Minibinder variants against phosphoheptose isomerase

The starting design is a 91-residue minibinder that lays its first helix and fourth strand against phosphoheptose isomerase from Solidesulfovibrio magneticus. All structures and effects on binding here are computed, not measured.

Target sequence: MSENALRLIASYVEEAAAARARFFTDHAELVDAAARTMAVALARGGKILFCGNGGSAADAQHLAAEFVNRFELERPPLPALALTTDSSALTAIGNDYGFDRVFAKQVQALAGPSDVVVGISTSGNSPNVLAALRAARDKGCVTVGLAGRNGAIVPLCDYALLVPSDRTAHIQEVHATIGHLLCKLVDHYLFEAVMELGPYLEDH

Starting design: STIKERVEEKLKQLEIVVWFNARLFAEYDGEPFDDNKLSYELIVEPAIHEGQEVYYVRLQFTERFWLNGYAYVDEEDNILDLRLRVRHRPR

Folding the sequences together gives this model.
Amino acid sequence: MSENALRLIASYVEEAAAARARFFTDHAELVDAAARTMAVALARGGKILFCGNGGSAADAQHLAAEFVNRFELERPPLPALALTTDSSALTAIGNDYGFDRVFAKQVQALAGPSDVVVGISTSGNSPNVLAALRAARDKGCVTVGLAGRNGAIVPLCDYALLVPSDRTAHIQEVHATIGHLLCKLVDHYLFEAVMELGPYLEDH
Amino acid sequence: STIKERVEEKLKQLEIVVWFNARLFAEYDGEPFDDNKLSYELIVEPAIHEGQEVYYVRLQFTERFWLNGYAYVDEEDNILDLRLRVRHRPR
């Protein structure tokens, strides 16, 4: 038995659990507000676009699938797309315009003012995610950011969901929980409890 | 105002979501959807909800039998709950 290995496992699990608990203690209402805004956007005919790099690129396509297929509630598909999966678009834009533009150019082509752009950056400073969120703001989209403690992402987001951890792995695990809850809450507001969405449907 | 008028006022405030649901499920079933032909009836029945005497208001779409809803309304015309429900069509 490796006492060092068992200690590493325990420490990892305890620290990851603490980060998740702290985030939801402080920010459950912000997650709920983001989900309500996303539900309104979908009800108005919008779609959700996700982007991120590395493990956050996998998160983007995972979360898009939860909307298109389903998370838990049996319902028709909701319009979502990950901007991380078309290797032709990624390589062409990266080669011709630089990798900072790989998501922003897709936002410029695909996003409209009823859409939501979700940028996922554990550092909060990924240049291609920042560029996508700037492009989304220019198109009048709602912007949602999933990040760590802080970053240049924050002023670009209508909803900045900031995980209080310095560990990329723990941040990504909390981002997965946030993403599932966003889908669950959107399903809740659109299909199970539409009256709760009512105050947020008025165009003021 | 009447119970029906109160529920209709709330449904107008929720119009975007009502039309979203109707359109979404029509498309899912592969059926045409006419944006000008969404009509419904409200049917008011007495009921008990959480031990309280209330009115159960069924929202029944006349062209879309699989799309319906309900509300619980108290004796002071406050809407206690309002839901849209979609009965899944067999494929």
């Amino acid at each position: 038995m490796s006492e060092n290995a068992l200690r590493l496992i325990a420490s990892y699990v305890e620290e990851a659990a603490a980060a998740r608990a702290r985030f939801f203690t402080d920010h459950a209402e912000l997650v709920d507000a983001a989900a309500r805004t996303m539900a309104v956007a979908l009800a108005r005919g919008g779609k959700i676009l996700f982007c991120g790099n590395g493990g956050s690129a996998a998160d983007a396509q995972h979360l898009a699938a939860e909307f298109v297929n389903r998370f838990e509630l049996e319902r028709p598909p909701l319009p979502a797309l990950a901007l991380t999966t078309d290797s032709s678009a990624l390589t062409a834009i990266g080669n011709d315009y630089g990798f900072d533009r790989v998501f922003a150019k897709q936002v410029q082509a695909l996003a409209g003012p009823s859409d939501v752009v979700v940028g996922i950056s554990t550092s909060g400073n990924s240049p291609n995610v920042l560029a996508a969120l700037r492009a989304a703001r220019d198109k009048g989209c709602v912007t949602v950011g999933l990040a760590g403690r802080n970053g240049a992402i924050v002023p670009l987001c209508d909803y900045a969901l900031l995980v209080p951890s310095d560990r990329t792995a723990h941040i990504q695990e909390v981002h997965a929980t946030i993403g599932h809850l966003l889908c669950k809450l959107v399903d809740h507001y659109l299909f199970e409890a539409v009256m709760e969405l009512g105050p947020y449907l008025e165009d003021h | 105002s009447t119970i029906k008028e109160r529920v209709e006022e709330k449904l107008k405030q929720l119009e975007i979501v009502v039309w979203f649901n109707a359109r979404l499920f029509a498309e899912y079933d592969g059926e045409p959807f006419d944006d000008n032909k969404l009509s419904y009836e409200l049917i008011v029945e007495p009921a008990i909800h959480e031990g309280q005497e209330v009115y159960y208001v069924r929202l029944q779409f006349t062209e879309r039998f699989w799309l319906n809803g309900y509300a619980y309304v108290d004796e002071e015309d406050n809407i206690l709950d309002l839901r849209l429900r979609v009965r899944h069509r067999p494929r």

Along the binder's helix, Lys10, Leu14 and Val17 cover a nonpolar patch formed by target Val194, Met195 and Leu201. Binder Phe20 sits among target Leu42, Ala43, Leu190 and Phe191, while binder Leu24, Phe25 and Tyr28 gather around the target's Pro76 loop. From the binder's strand, Leu82 and Leu84 meet target Met195 and Val194. Each variant is built on the best design so far, the incumbent.

Variant 1 carries Val17His and Phe25Tyr; the binder is now predicted to bind far less readily. In the incumbent, Val17 touches target Val194 and Leu201, and Phe25 touches target Pro76 and Phe191. Both changes add polar groups at nonpolar contacts, but the variant cannot be placed reliably on the target, so neither can be singled out. The starting design stays.

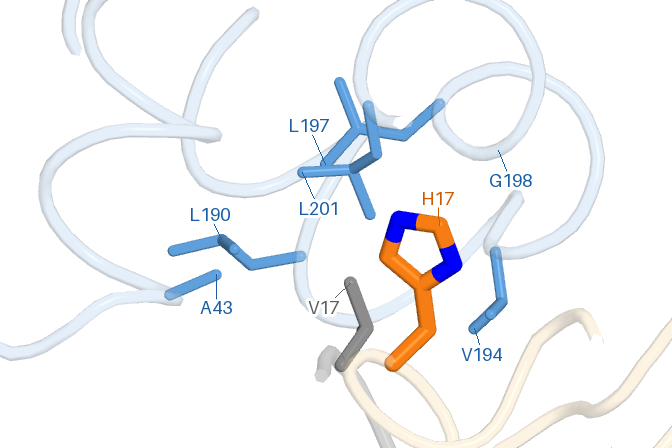
Val17His near target Leu190, Val194 and Leu201, with the old side chain gray, the new one orange and target residues blue. Only one of the repeated predictions is pictured each time, with dashes for its possible hydrogen bonds; some don't hold up in repeat predictions, and the text doesn't count them.

Variant 2, bearing Val17Leu and Tyr28Trp, is modelled to engage the target more tightly than the incumbent does. Leu17 keeps target Val194 and Leu201 and also reaches Leu197. Trp28 extends from target Pro76 and Pro77 onto Glu74 and Arg75. Either larger side chain may help by burying more surface. Both carry forward.

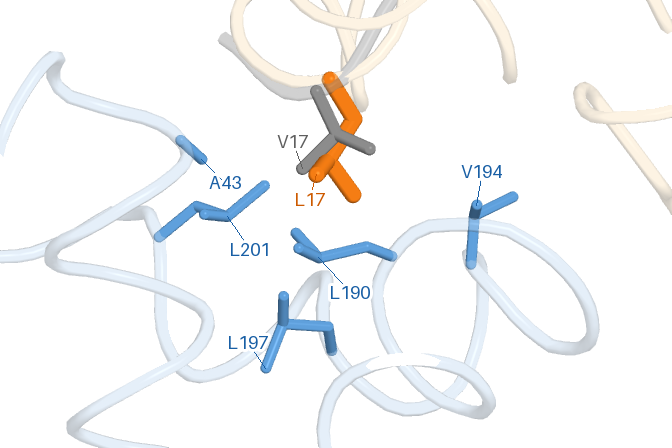
Val17Leu beside target Val194, Leu197 and Leu201.

With Leu17Gly, Phe20Leu and Trp28Tyr, variant 3 is expected to hold the target far less firmly. No trustworthy pose emerges. Glycine removes the side chain that met target Val194, Leu197 and Leu201, and can destabilize a helix. The other changes shrink the groups facing target Leu42 and Ala43 and the target's proline loop. Lost packing is plausible, though the blame cannot be divided. Variant 2 stays.

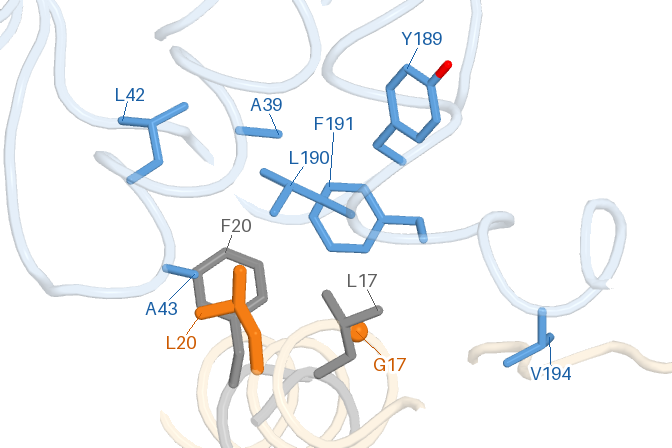
Phe20Leu and Leu17Gly among target Leu42, Ala43, Leu190, Phe191 and Val194.

A quick pass on variant 4, Ser1Met, Asn21Leu and Trp28Tyr: the set seems to help predicted binding greatly. Binder position 1 makes no lasting contact with either side chain. Leu21 gives up the asparagine's hydrogen bond to the backbone of target Leu190 and rests against target Phe191. Tyr28 retreats to target Pro76 and Pro77. Among other shifts, binder Leu17 gains target Leu190, while binder Phe20 and Phe25 lose target Phe191. Leucine against an aromatic ring is a likely source of the gain, but it is not tested alone. All three changes carry forward.

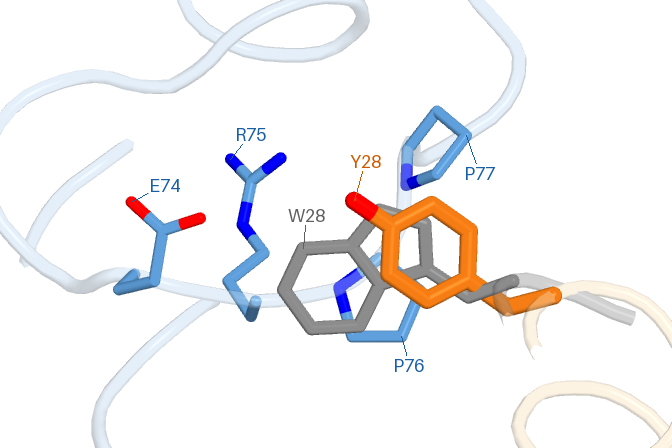
Trp28Tyr alongside target Glu74, Arg75, Pro76 and Pro77.

Variant 5 carries Ile16Tyr, Phe20Met and Arg85Ser; the binder is now predicted to bind far less readily. Tyr16 keeps target Arg44 but loses Ala43 and Leu201, and Met20 no longer reaches target Leu42. On the fourth strand, Ser85 trades a salt bridge with target Glu192 for a hydrogen bond to its backbone. Poorer nonpolar fit and the lost charge pair could both contribute. Variant 4 stays.

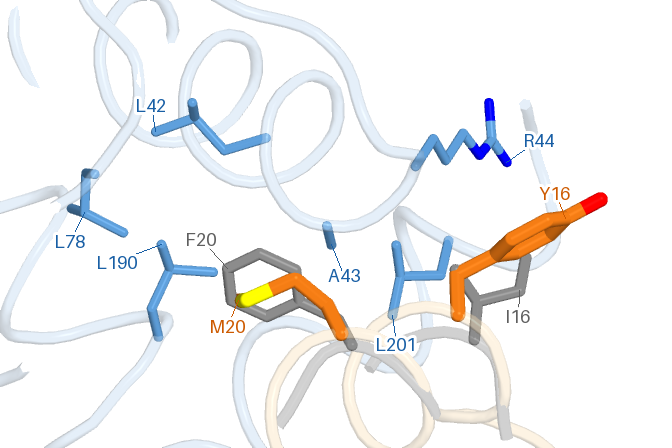
Phe20Met and Ile16Tyr near target Leu42, Ala43, Arg44 and Leu190.

Variant 6, bearing only Phe25Tyr, is modelled to engage the target more tightly than the incumbent does. The ring keeps target Pro76 and now touches Phe191 too. Elsewhere, binder Gln13 gains target Gly198 and binder Leu84 gains target Met195, while some other contacts lapse. No hydrogen bond appears for the new hydroxyl, so the benefit may come from how the ring is seated. This becomes the incumbent.

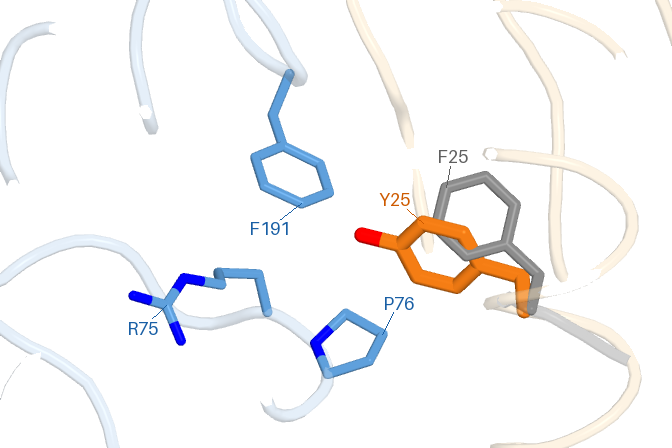
Phe25Tyr with target Arg75, Pro76 and Phe191.

With Gln13Glu, variant 7 is expected to hold the target about as firmly. This helix residue shifts from target Gly198 to Glu202, and binder Ile16 picks up target Leu201. The new carboxylate neighbours another acid and forms no salt bridge, which may be why it adds nothing. Variant 6 stays.

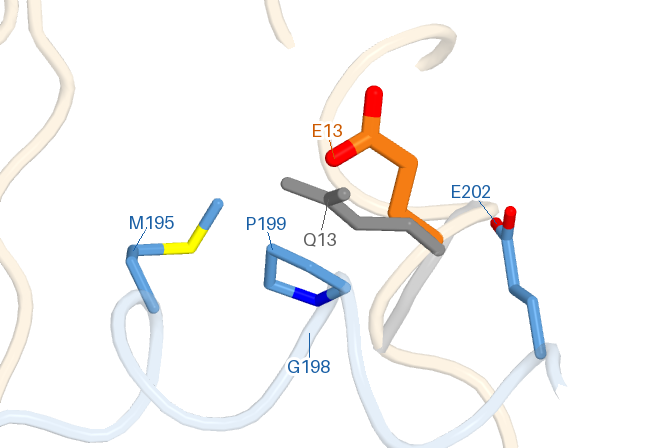
Gln13Glu near target Met195, Gly198 and Glu202.

A quick pass on variant 8, Ile16Glu and Tyr28Glu: the pair seems neutral for predicted binding. Glu16 forms a salt bridge with target Arg44 but leaves Ala43. Glu28 keeps target Pro76 but leaves Pro77. The charge pair may offset the lost nonpolar contact, or both positions may simply be tolerant. Neither change is kept.

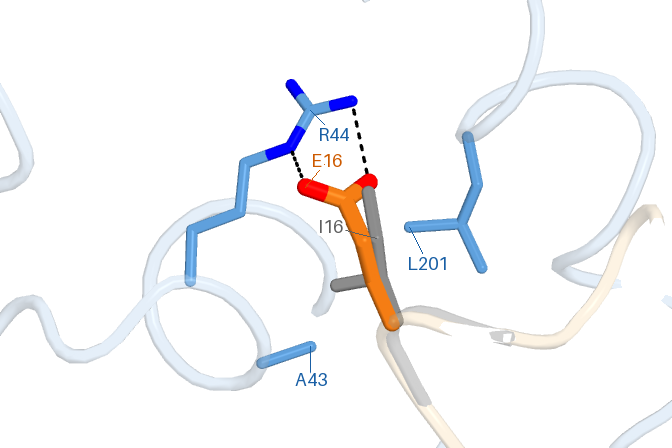
Ile16Glu beside target Ala43, Arg44 and Leu201.

Variant 9 carries Leu14Val and Leu17His; the binder is now predicted to bind slightly more readily. Val14 keeps target Met195 and exchanges Val194 for Leu201. His17 loses target Leu197, but still lies against Leu190 and Val194 and hydrogen-bonds to the backbone of both. Those bonds may repay the cost of burying a polar ring. Binder Leu21 and Leu67 also gain target Val194. Both changes carry forward. The incumbent now contains His17 and Tyr25, the pair that fares so poorly in variant 1, which suggests that their effect depends on neighbours such as binder positions 14 and 21.

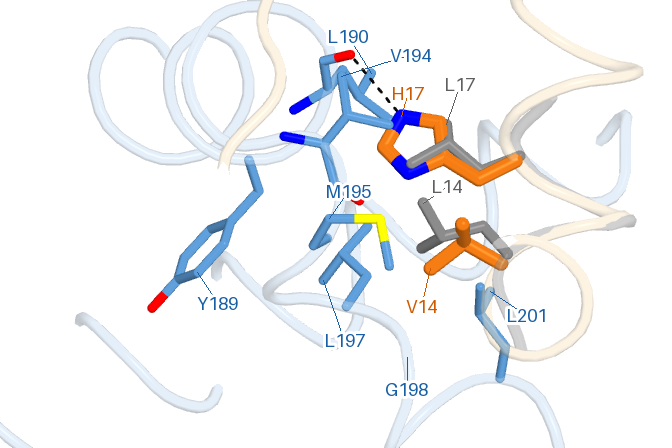
Leu17His and Leu14Val among target Leu190, Val194, Met195 and Leu201.

Variant 10, bearing Gln13Glu, His17Leu and Thr62Ser, is modelled to engage the target about as tightly as the incumbent does. Binder position 13 only grazes the target either way, and position 62, on the second strand, has no persistent contact. Leu17 gives up the backbone hydrogen bonds and regains target Leu197. Nonpolar reach and hydrogen bonding appear to be roughly an even trade here. Variant 9 stays.

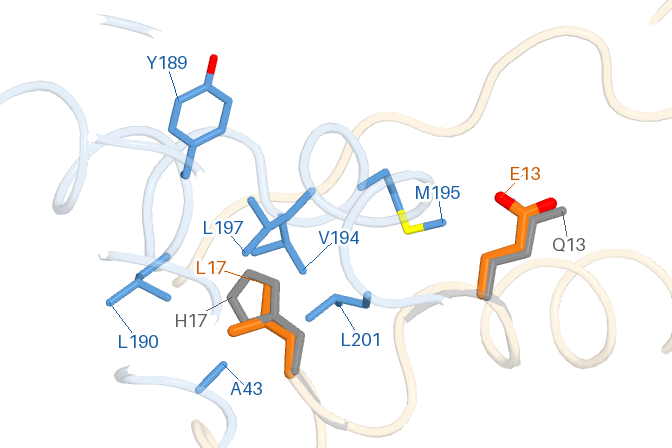
His17Leu and Gln13Glu near target Leu190, Val194, Leu197 and Leu201.

With Leu24Met, variant 11 is expected to hold the target about as firmly. Methionine lies against target Pro76 and Phe191 just as leucine does, so a nonpolar chain of similar size seems to serve equally well at this helix position. The change is not kept.

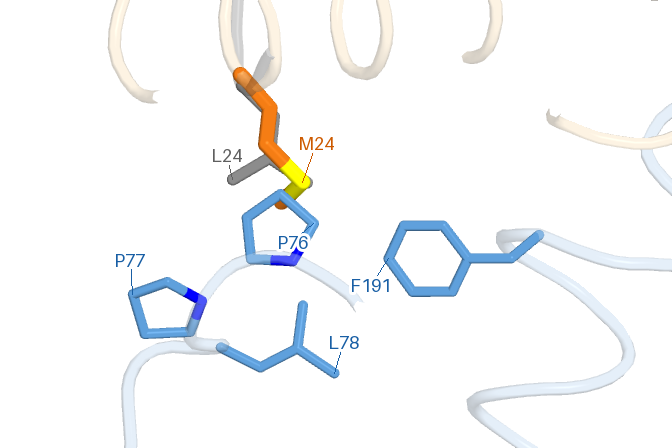
Leu24Met with target Pro76, Pro77, Leu78 and Phe191.

A quick pass on variant 12, Lys10Ser, Tyr25Val and Tyr28Met: the set seems to hurt predicted binding badly. Binder position 10 only brushes target Met195, before and after. Val25 loses the tyrosine's contacts with target Pro76 and Phe191, and Met28 keeps target Pro76 but not Pro77. Since variant 8 tolerates a similar loss at position 28, suspicion falls on Val25, which is short and less suited to a helix, though no variant isolates it. The incumbent stays.

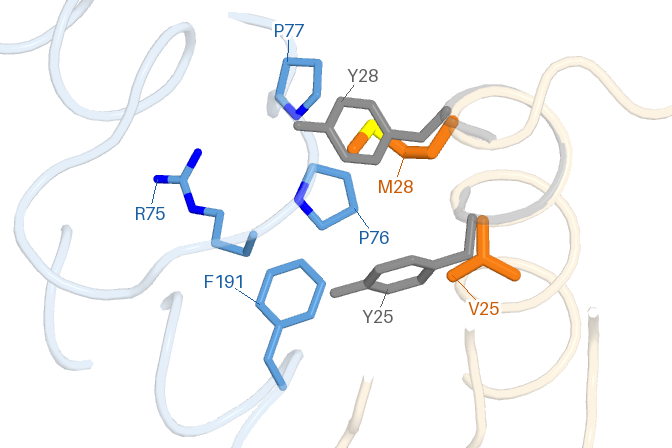
Tyr28Met and Tyr25Val near target Pro76, Pro77 and Phe191.

Variant 13 carries Phe20Ile alone; the binder is now predicted to bind less readily. Phe20 nestles against target Leu42, Ala43 and Leu190, whereas Ile20 only skims target Leu42, Ala43 and Gly45. The shorter, branched chain apparently cannot span the gap between the target's helices, and a new hydrogen bond from binder Tyr28 to target Glu74 does not make up for it. The change is dropped.

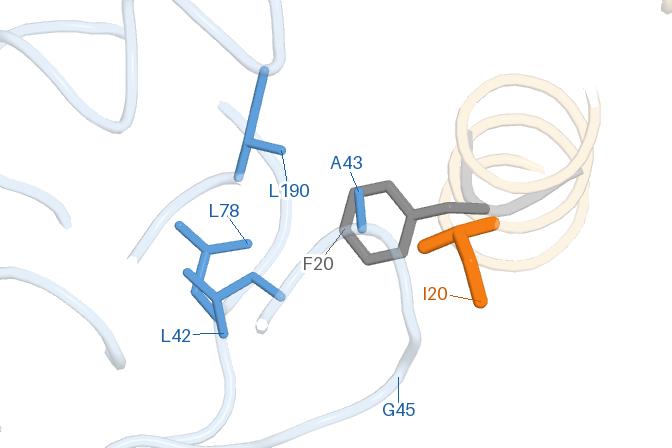
Phe20Ile among target Leu42, Ala43, Gly45 and Leu190.

Variant 14, bearing Val14Met and Leu84Arg, is modelled to engage the target far less tightly than the incumbent does. Both original residues touch target Met195, and Leu84 also makes a backbone-to-backbone hydrogen bond with target Val194. A long, charged arginine could disturb that arrangement, or methionine could crowd it, but without a dependable pose the cause remains open. Neither change is kept.

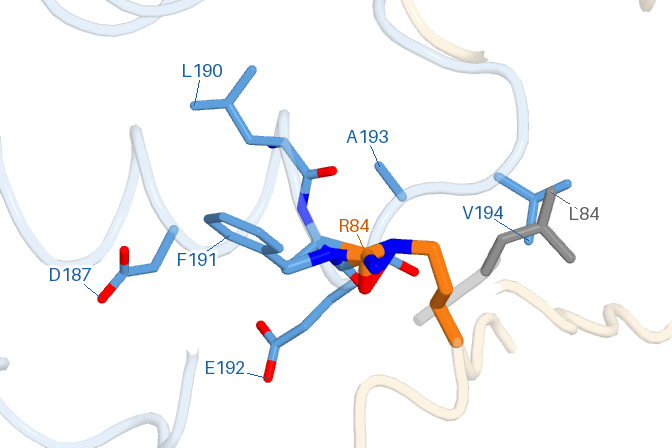
Leu84Arg, with the old binder laid onto the new pose, near target Phe191, Glu192, Ala193 and Val194.

The best design overall is variant 9, with a confidently modelled interface and far better predicted binding than the start. It differs from the start by Ser1Met, Leu14Val, Val17His, Asn21Leu and Phe25Tyr.

Final design: MTIKERVEEKLKQVEIHVWFLARLYAEYDGEPFDDNKLSYELIVEPAIHEGQEVYYVRLQFTERFWLNGYAYVDEEDNILDLRLRVRHRPR

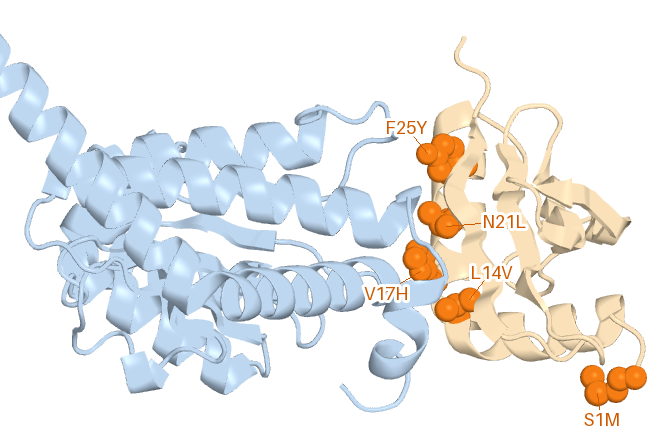
The final complex, with the target pale blue, the binder pale orange and side chains that differ from the start as orange spheres.

Against this target, the predictions favor a mostly nonpolar helix face backed by a strand that pairs with the target's backbone. On the helix, they favor phenylalanine at 20 for target Leu42, Ala43 and Leu190, and leucine at 21, leucine or methionine at 24 and tyrosine at 25 around target Phe191 and Pro76. Binder position 17 takes leucine or, with suitable neighbours, a histidine that bonds to the target backbone, and position 14 takes valine or leucine. Binder positions 13, 16 and 28 appear more forgiving, although added acids bring no net gain.

In the binder's sheet, the favored arrangement has Leu67, Leu82 and Leu84 covering target Val194 and Met195, with binder Arg85 beside target Glu192. Binder Leu84 and Val86 form backbone hydrogen bonds with target Val194 and Phe191. The predictions argue most directly against losing the ring at binder position 20. On evidence from combined changes only, they also disfavor glycine at 17, valine at 25 and arginine at 84.